# Mutating a minibinder against cytochrome b-c1 complex subunit 6-1

The target is mitochondrial cytochrome b-c1 complex subunit 6-1 from Arabidopsis thaliana.

Target sequence: MADDEVVDPKKYLEESCKPKCVKPLLEYQACVKRIQGDDSGHKHCTGQYFDYWQCIDKCVAPKLFAKLK

Starting binder sequence: SKVKEILDKLREVALEVLKDPKVDVENEKEVLEALKKRVSEIDELKNVKVAAPGISPQQHGRRLARIFVYVPDEDGEEIGKIVYIEFNKDDLNN

Predicted complex (target, then binder):
């Protein structure tokens, strides 16, 4: 089967950069756990999610832009 | 600056694409193609290259888009920028 399409370069680099960002990942996961039992529906972890991906992107951006040139 | 003006316009245009009910933000390939198409139709953005979007899962209507782009500087050199857009878009199907 011809399903080995080249992995998106961004996603490949994201996986390689994830080990550098364990602390913000744990903070996001902790936030998700904190709000799991909340019935109000007003709580969210968008800020922690942003912090995590910002950490990832500091590692990804210079590598990705170099590859896409 | 010209780069700032381009990025401000790009953010406006990208938000319009992301909020378009015909665009499925959970499909990154569809988002990328929609962004490329719309950007190519706008003279102010004609030299902007959209490289990759990333869209967060929804949490109570809130999403974060991460858009990697090349924009020309004053000398015409491409520089890489990441545009972050927080927006609302309801999930219509689970």
């Amino acid at each position: 089967m011809a399903d080995d399409e080249v992995v998106d370069p961004k996603k490949y680099l994201e996986e390689s950069c994830k080990p550098k960002c364990v602390k913000p990942l744990l903070e996001y996961q902790a936030c998700v756990k904190r709000i799991q039992g909340d019935d109000s529906g007003h709580k969210h972890c968008t800020g922690q999610y942003f912090d995590y991906w910002q950490c990832i992107d500091k590692c990804v951006a210079p590598k990705l832009f170099a590859k896409l040139k | 600056s010209k780069v700032k003006e381009i990025l401000d316009k790009l953010r406006e245009v990208a938000l319009e694409v992301l909020k378009d009910p015909k665009v499925d933000v959970e499909n990154e390939k569809e988002v990328l193609e929609a962004l490329k198409k719309r950007v190519s139709e706008i003279d102010e953005l004609k030299n902007v290259k959209v490289a990759a979007p990333g869209i967060s899962p929804q949490q109570h209507g809130r999403r974060l888009a991460r858009i990697f782009v090349y924009v020309p500087d004053e000398d015409g050199e491409e520089i890489g920028k990441i545009v972050y857009i927080e927006f609302n878009k309801d999930d219509l199907n689970n």

None of these binders has been made or tested, and every structure and binding effect is a prediction.

## Tyr70→Val and Glu86→Val

Are Tyr70→Val and Glu86→Val predicted to strengthen or weaken binding? Neither; predicted binding stays about the same. On the binder's second strand, Val70 still touches target Phe65 and Lys69 but loses Leu68 and the tyrosine's hydrogen bond to the Phe65 backbone. On the third strand, Val86 settles against target Thr46, perhaps compensating. The starting design remains the reference, the best design so far, on which each step builds.

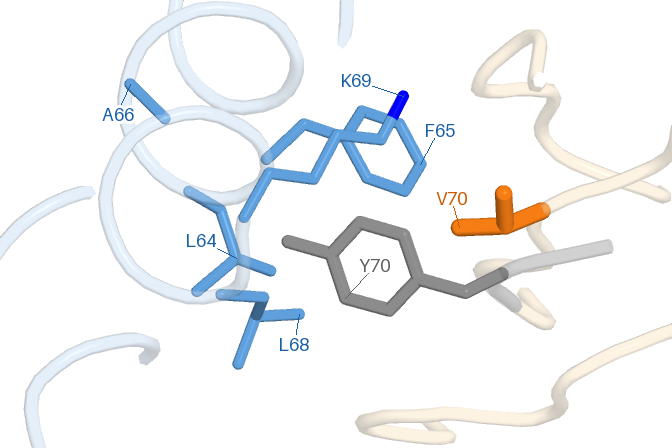
Tyr70→Val beside target Phe65, Leu68 and Lys69, with the old side chain gray, the new one orange and target residues blue. These views use one predicted model apiece and draw its polar contacts as dashes; some don't hold up in repeat predictions, and the text doesn't count them.

## Tyr70→Phe and Leu92→Pro

Do Tyr70→Phe and Leu92→Pro damage binding? They don't; predicted binding improves. Phe70 gives up the hydroxyl's hydrogen bond but keeps its ring against target Phe65, Leu68 and Lys69, suggesting that nonpolar contact matters more here. Binder loop position 92 has no lasting target contact before or after, though an indirect effect of proline cannot be excluded. Both mutations enter the reference.

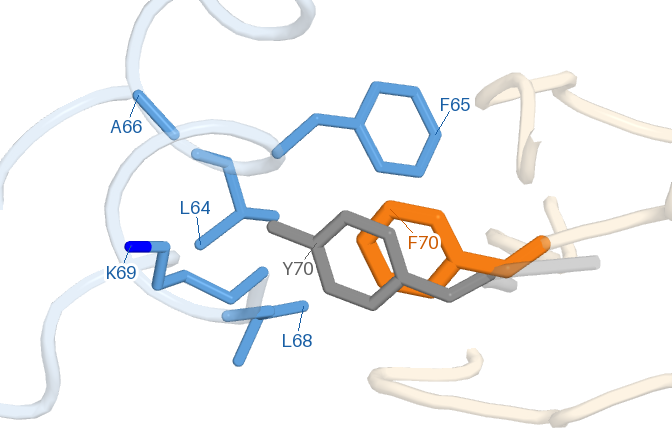
Tyr70→Phe beside target Phe65, Leu68 and Lys69.

## Asp75→Asn and Glu78→Ile

Do Asp75→Asn and Glu78→Ile strengthen the binder's hold? No, modelled binding stays roughly where it was. Ile78, on the third strand, rests against target Lys69 and hydrogen-bonds to it through its own backbone, where glutamate only grazed it. Binder loop position 75 stays out of steady contact. The added contacts bring no clear benefit, and neither mutation is kept.

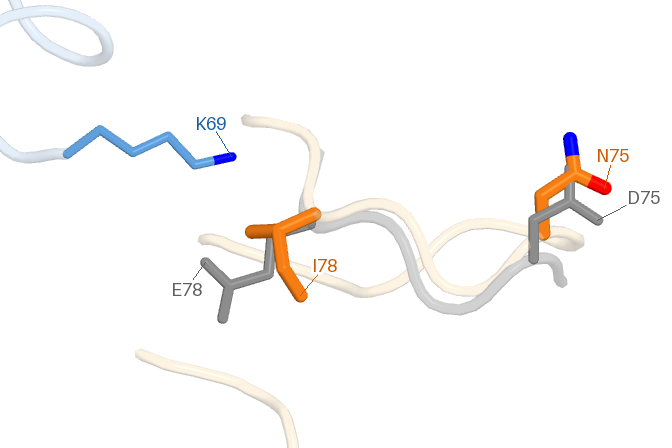
Glu78→Ile and Asp75→Asn with target Lys69.

## Gln59→Glu and Arg66→Lys

Is Gln59→Glu with Arg66→Lys a gain, a loss or neutral for binding? A large predicted gain. In the binder loop, Glu59 turns a glancing contact into packing against target His44 and Cys45, with a hydrogen bond to the Cys45 backbone.

On the second strand, Lys66 keeps the salt bridges to target Glu14 and Asp57 and the contact with Trp53, while avoiding arginine's close approach to the positive target Lys10. A better-seated loop and less repulsion may both help, but this step cannot separate them. Both mutations are carried forward.

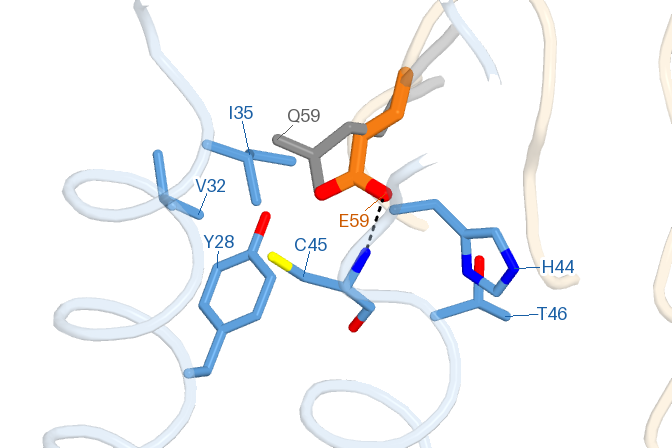
Gln59→Glu among target Tyr28, His44, Cys45 and Thr46.

## Phe70→Trp and Lys81→Ile

Should Phe70→Trp and Lys81→Ile strengthen or weaken binding? They are predicted to weaken it. Trp70 meets the same target Phe65, Leu68 and Lys69 as phenylalanine, and third-strand position 81 still only brushes Phe65. Binder Glu59 loses its packing against target Cys45, although binder Glu78 gains a salt bridge to target Lys69. These mixed changes offer no clear explanation, and the reference stands.

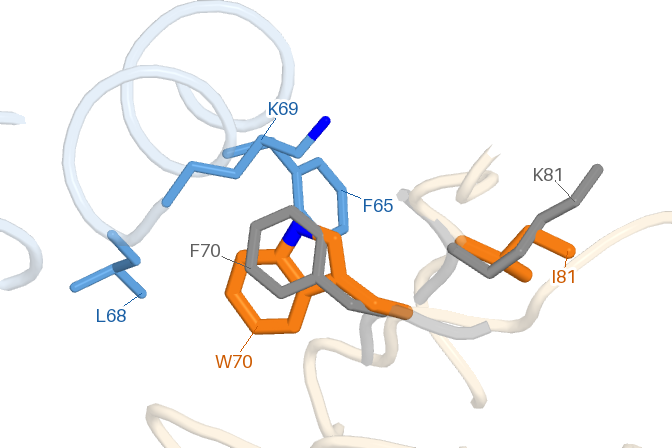
Phe70→Trp and Lys81→Ile near target Phe65, Leu68 and Lys69.

## Ser56→Trp and Glu59→Tyr

Do Ser56→Trp and Glu59→Tyr harm binding? They do; predicted binding suffers badly. Both loop positions keep their partners, and Tyr59 adds target Thr46. However, the backbones of binder Ala52 and Pro53 lose their hydrogen bonds to target Lys10, and binder Pro57 leaves target Tyr49. The bulky rings may shift how the binder sits. Both are discarded.

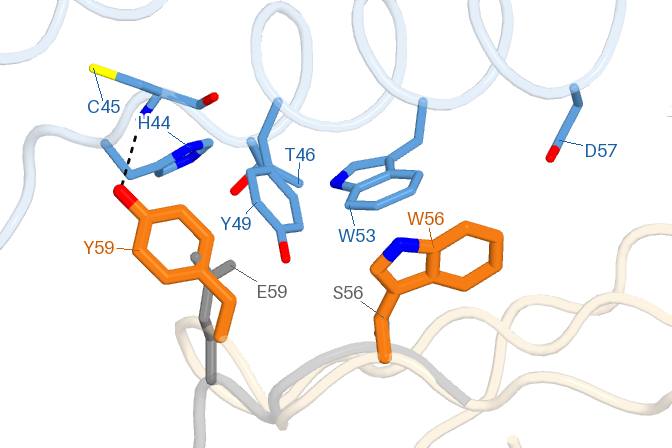
Glu59→Tyr and Ser56→Trp near target His44, Tyr49 and Trp53, with the old binder laid onto the new pose.

## Glu59→Val and Leu64→Phe

Do Glu59→Val and Leu64→Phe tighten the binder's grip? No, computed binding gets weaker. Val59 trades target His44 and Cys45 for Thr46 and Tyr49, and its side chain cannot replace glutamate's hydrogen bond. Binder Arg62 also loses target His44. On the second strand, Phe64 covers the same target residues as leucine, so the loop's changed footing is a plausible cause, though the extra bulk could contribute. The reference is unchanged.

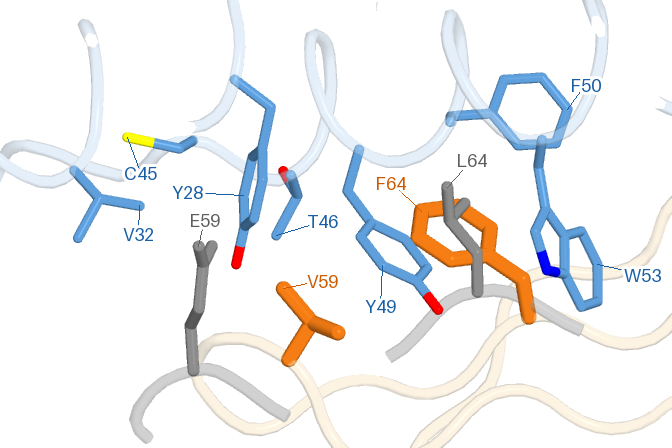
Leu64→Phe and Glu59→Val by target Thr46, Tyr49, Phe50 and Trp53.

## Glu28→Tyr and Ile55→Asn

Do Glu28→Tyr and Ile55→Asn amount to a gain, a loss or a neutral change? Neutral, by prediction. On the second helix, Tyr28 lies along target Val6 through Pro9, removing a like-charge approach to Asp8 but also a salt bridge to Lys10. First-strand position 55 loses its faint touch on target Trp53. Gains and losses seem to cancel, and neither mutation is retained.

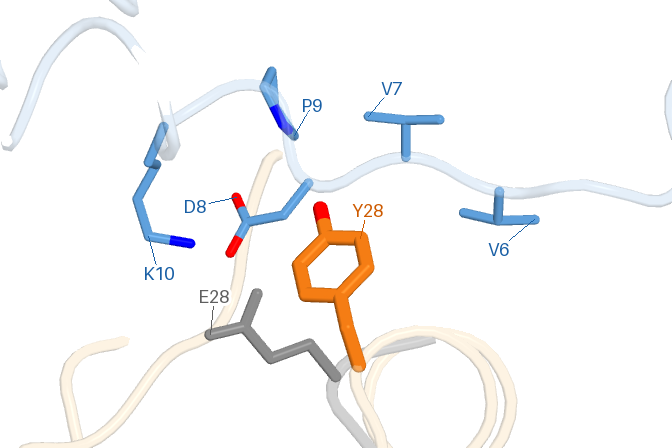
Glu28→Tyr along target Val6 through Lys10, with the old binder superimposed on the new pose.

## Arg62→Asn and Gly80→Met

Are Arg62→Asn and Gly80→Met expected to strengthen or weaken binding? They are expected to weaken it greatly. In the reference, second-strand Arg62 leans on target His44, and third-strand Gly80 skims target Phe65. The variant cannot be placed reliably on the target, so its contacts are unknown. Shortening the arginine or crowding the glycine site could each be responsible. Both mutations are dropped.

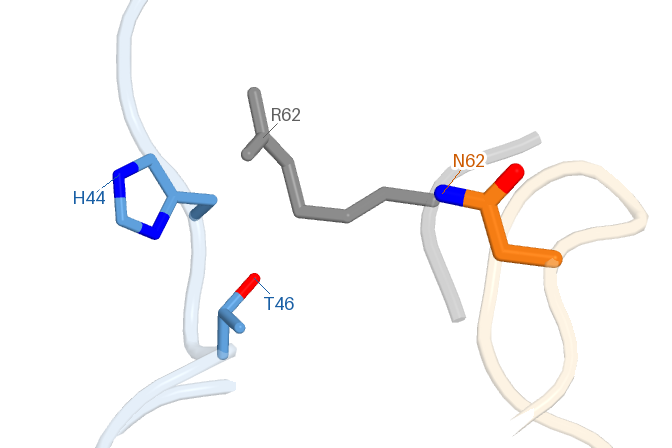
Arg62→Asn with target His44 and Thr46.

## Leu64→Met and Phe70→Gln

Is binding damaged by Leu64→Met and Phe70→Gln? It is; modelled binding suffers. Met64 keeps leucine's contacts with target Thr46, Tyr49, Phe50 and Trp53. Gln70 retains target Phe65 and Leu68 but loses Lys69, and binder Ile82 parts from target Phe65. A polar amide probably suits this greasy patch poorly, though methionine's flexibility may also cost something. The reference holds.

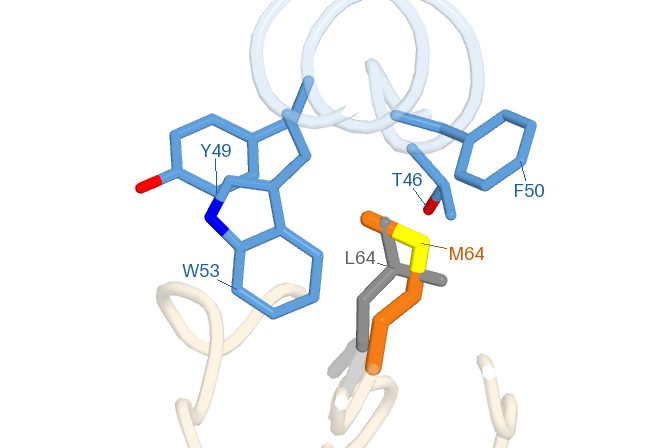
Leu64→Met against target Thr46, Tyr49, Phe50 and Trp53.

## Arg62→Glu and Lys66→Met

Do Arg62→Glu and Lys66→Met help the binder hold on? No, predicted binding gets far weaker, and no trustworthy pose emerges. Uncharged methionine cannot reproduce lysine's salt bridges to target Glu14 and Asp57, while glutamate reverses the charge that lay beside target His44. Either could plausibly undo the interface, and neither is kept.

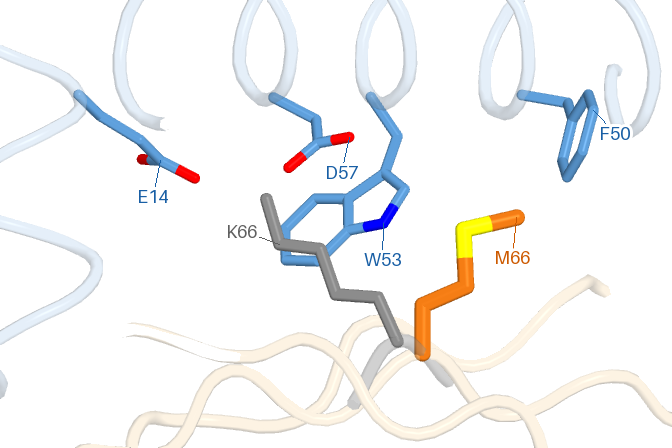
Lys66→Met with target Glu14, Phe50, Trp53 and Asp57.

## Phe70→Met and Lys81→Tyr

Would you call Phe70→Met with Lys81→Tyr a gain, a loss or neutral? The prediction is neutral. Met70 stays against target Phe65 and Lys69 but lets go of Leu68, which binder Ala51 now reaches. Tyr81, like the lysine, hardly meets target Phe65. A long nonpolar chain can apparently stand in for the ring, but the reference stays as it is.

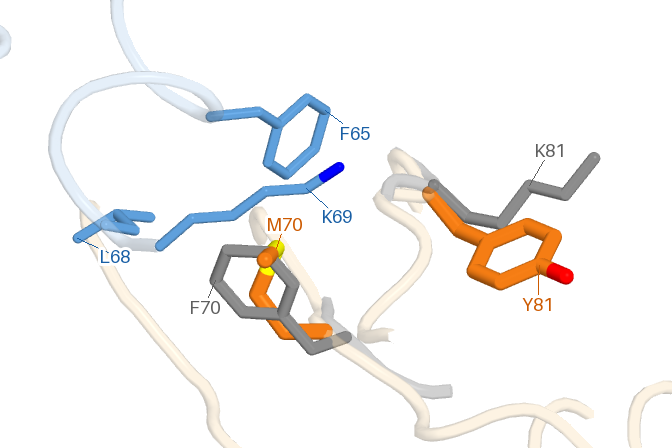
Phe70→Met and Lys81→Tyr near target Phe65, Leu68 and Lys69.

## Phe68→Leu and Val69→Phe

Will Phe68→Leu and Val69→Phe strengthen or weaken binding? They are predicted to weaken it sharply. In the reference, second-strand Phe68 nestles among target Val60, Ala61, Leu64 and Phe65, while binder Val69 is peripheral. With no dependable pose for the variant, one can only infer that leucine underfills this hydrophobic patch or that the new ring disturbs the strand. Both are set aside.

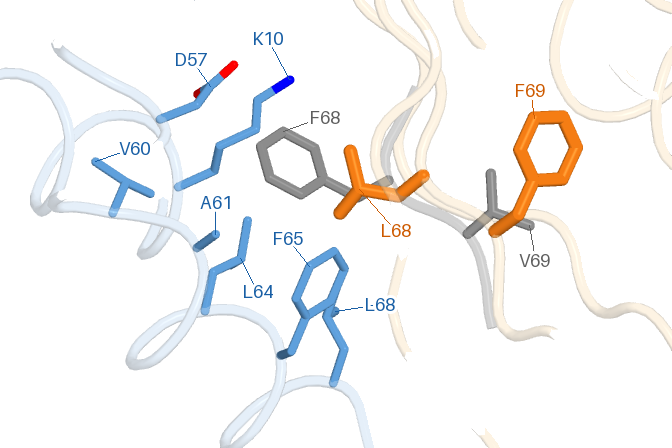
Phe68→Leu and Val69→Phe with target Val60, Ala61, Leu64 and Phe65.

## Leu64→Phe and Phe70→Ala

Do Leu64→Phe and Phe70→Ala hurt binding? They do; computed binding suffers heavily. Ala70 scarcely reaches target Phe65 and Leu68 and loses Lys69, while Phe64 gives up target Tyr49. Binder Tyr84 also separates from target Phe50. Stripping position 70 to a methyl group likely leaves nonpolar surface uncovered, although Phe64 has appeared in a weaker design before. The reference keeps its leucine and phenylalanine.

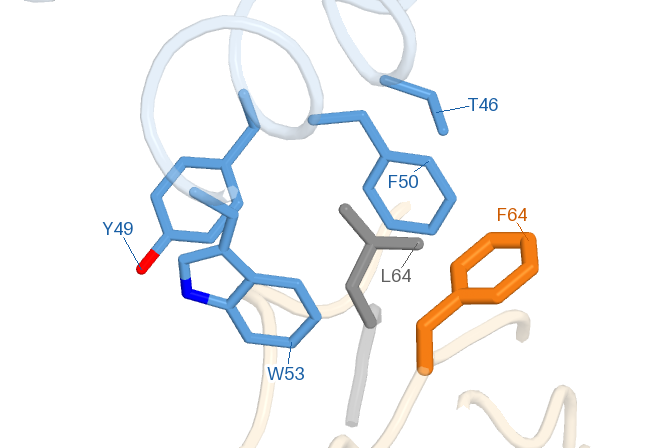
Leu64→Phe beside target Thr46, Tyr49, Phe50 and Trp53.

## Ala52→Glu and Pro53→Gln

Do Ala52→Glu and Pro53→Gln strengthen the hold on the target? Yes, predicted binding strengthens slightly. On the first strand, Glu52 stays against target Lys10 and extends to target Leu64. Yet it approaches the negative target Asp8, and both mutated positions lose their backbone hydrogen bonds to Lys10. Binder Phe68 trades target Val60 and Ala61 for Lys10. The new packing may just outweigh the costs, and both mutations join the reference.

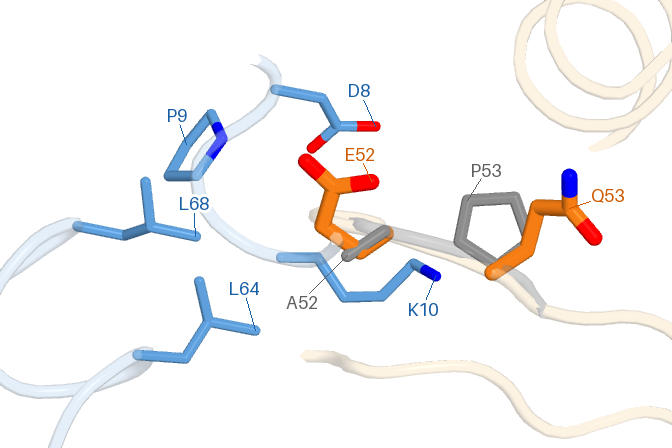
Ala52→Glu and Pro53→Gln near target Asp8, Lys10 and Leu64.

## Lys66→Arg and Val69→Ala

Is the Lys66→Arg and Val69→Ala variant a gain, a loss or neutral? A large predicted loss. Arg66 preserves the salt bridges to target Glu14 and Asp57 but again brings positive charge near target Lys10, which binder Glu52 no longer rests against. Ala69, like valine, only grazes target Phe65. Repulsion may contribute, as may losing valine's support for the strand. Neither mutation goes forward.

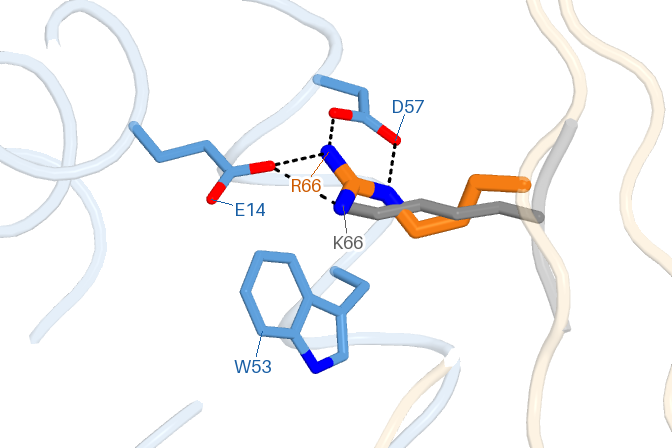
Lys66→Arg with target Glu14, Trp53 and Asp57.

## His60→Asn and Lys66→Arg

Do His60→Asn and Lys66→Arg damage binding? They don't; predicted binding is stable. Arg66 makes the same contacts as in the previous step. Asn60 loosens the loop's contact with target Gly41, while binder Pro57 and Glu59 gain hydrogen bonds to target Tyr49 and Tyr28, respectively. Arginine is therefore not always costly: either Val69→Ala drove the previous loss or the rearranged loop compensates here. The reference is retained.

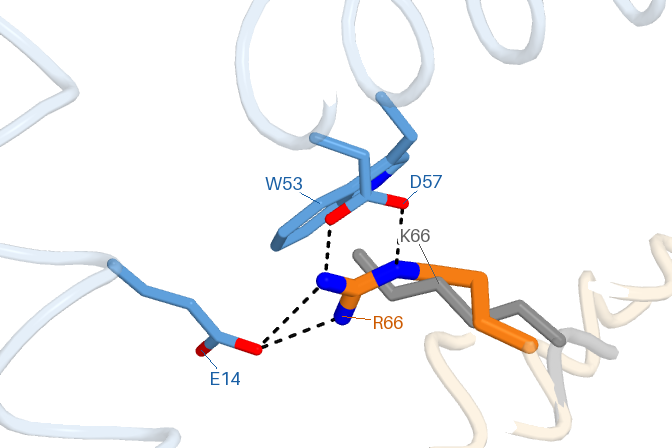
Lys66→Arg beside target Glu14, Trp53 and Asp57.

## His60→Asn and Phe70→Val

Does His60→Asn with Phe70→Val strengthen or weaken binding? It is predicted to weaken it severely, leaving no reliable pose. In the reference, His60 touches target Gly41, and Phe70 spans target Phe65, Leu68 and Lys69. Since Asn60 was just tolerated, the short valine is the likelier cause. Valine did pass in the first step, but it replaced tyrosine there and had a different companion mutation. Both mutations are dropped.

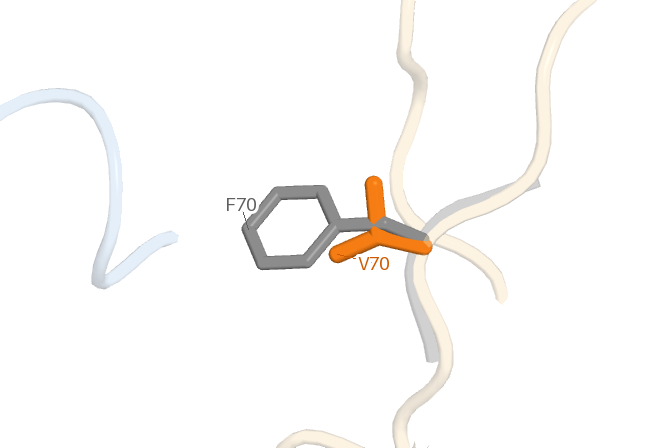
Phe70→Val with the old binder laid onto the new pose and no target residue near enough to draw.

## What this target asks of a binder

The best design carries Ala52→Glu, Pro53→Gln, Gln59→Glu, Arg66→Lys, Tyr70→Phe and Leu92→Pro, and is predicted to bind far better than the start.

Final binder sequence: SKVKEILDKLREVALEVLKDPKVDVENEKEVLEALKKRVSEIDELKNVKVAEQGISPQEHGRRLAKIFVFVPDEDGEEIGKIVYIEFNKDDPNN

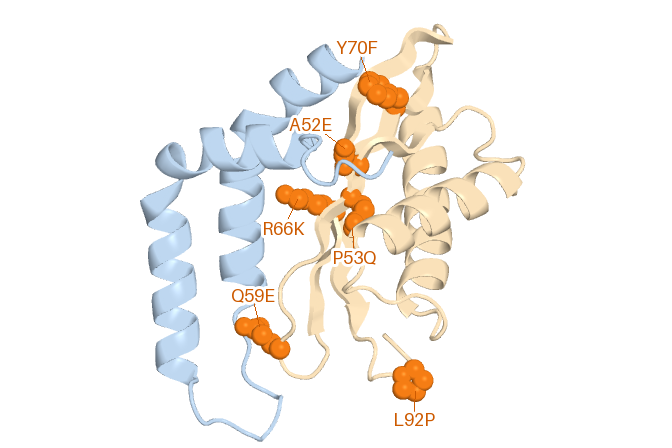
The whole final complex, with the target pale blue, the binder pale orange and side chains that differ from the start as orange spheres.

The predictions favor a second strand that lays nonpolar side chains along the target's helical surface. Binder Leu64 covers target Thr46, Tyr49, Phe50 and Trp53, and binder Phe68 meets target Lys10, Leu64 and Phe65. Binder position 70 does best with phenylalanine against target Phe65, Leu68 and Lys69, with methionine tolerated. On the third strand, the unmutated Ile82 and Tyr84 extend this surface.

They also favor a positive side chain at binder position 66, preferably lysine, to bridge target Glu14 and Asp57 without crowding Lys10. Binder Glu59 hydrogen-bonds to the backbone of target Cys45 and Thr46, binder Arg62 rests on target His44, and the small binder Ser56 fits beside target Tyr49 and Trp53.

Designs fare worse in prediction with bulky rings at binder positions 56 and 59, valine at 59, replacements for Arg62, Leu64, Phe68 or Val69, an uncharged position 66, or a small, polar or oversized substitute for Phe70. Because every step pairs two mutations, these preferences remain inferences about the individual positions.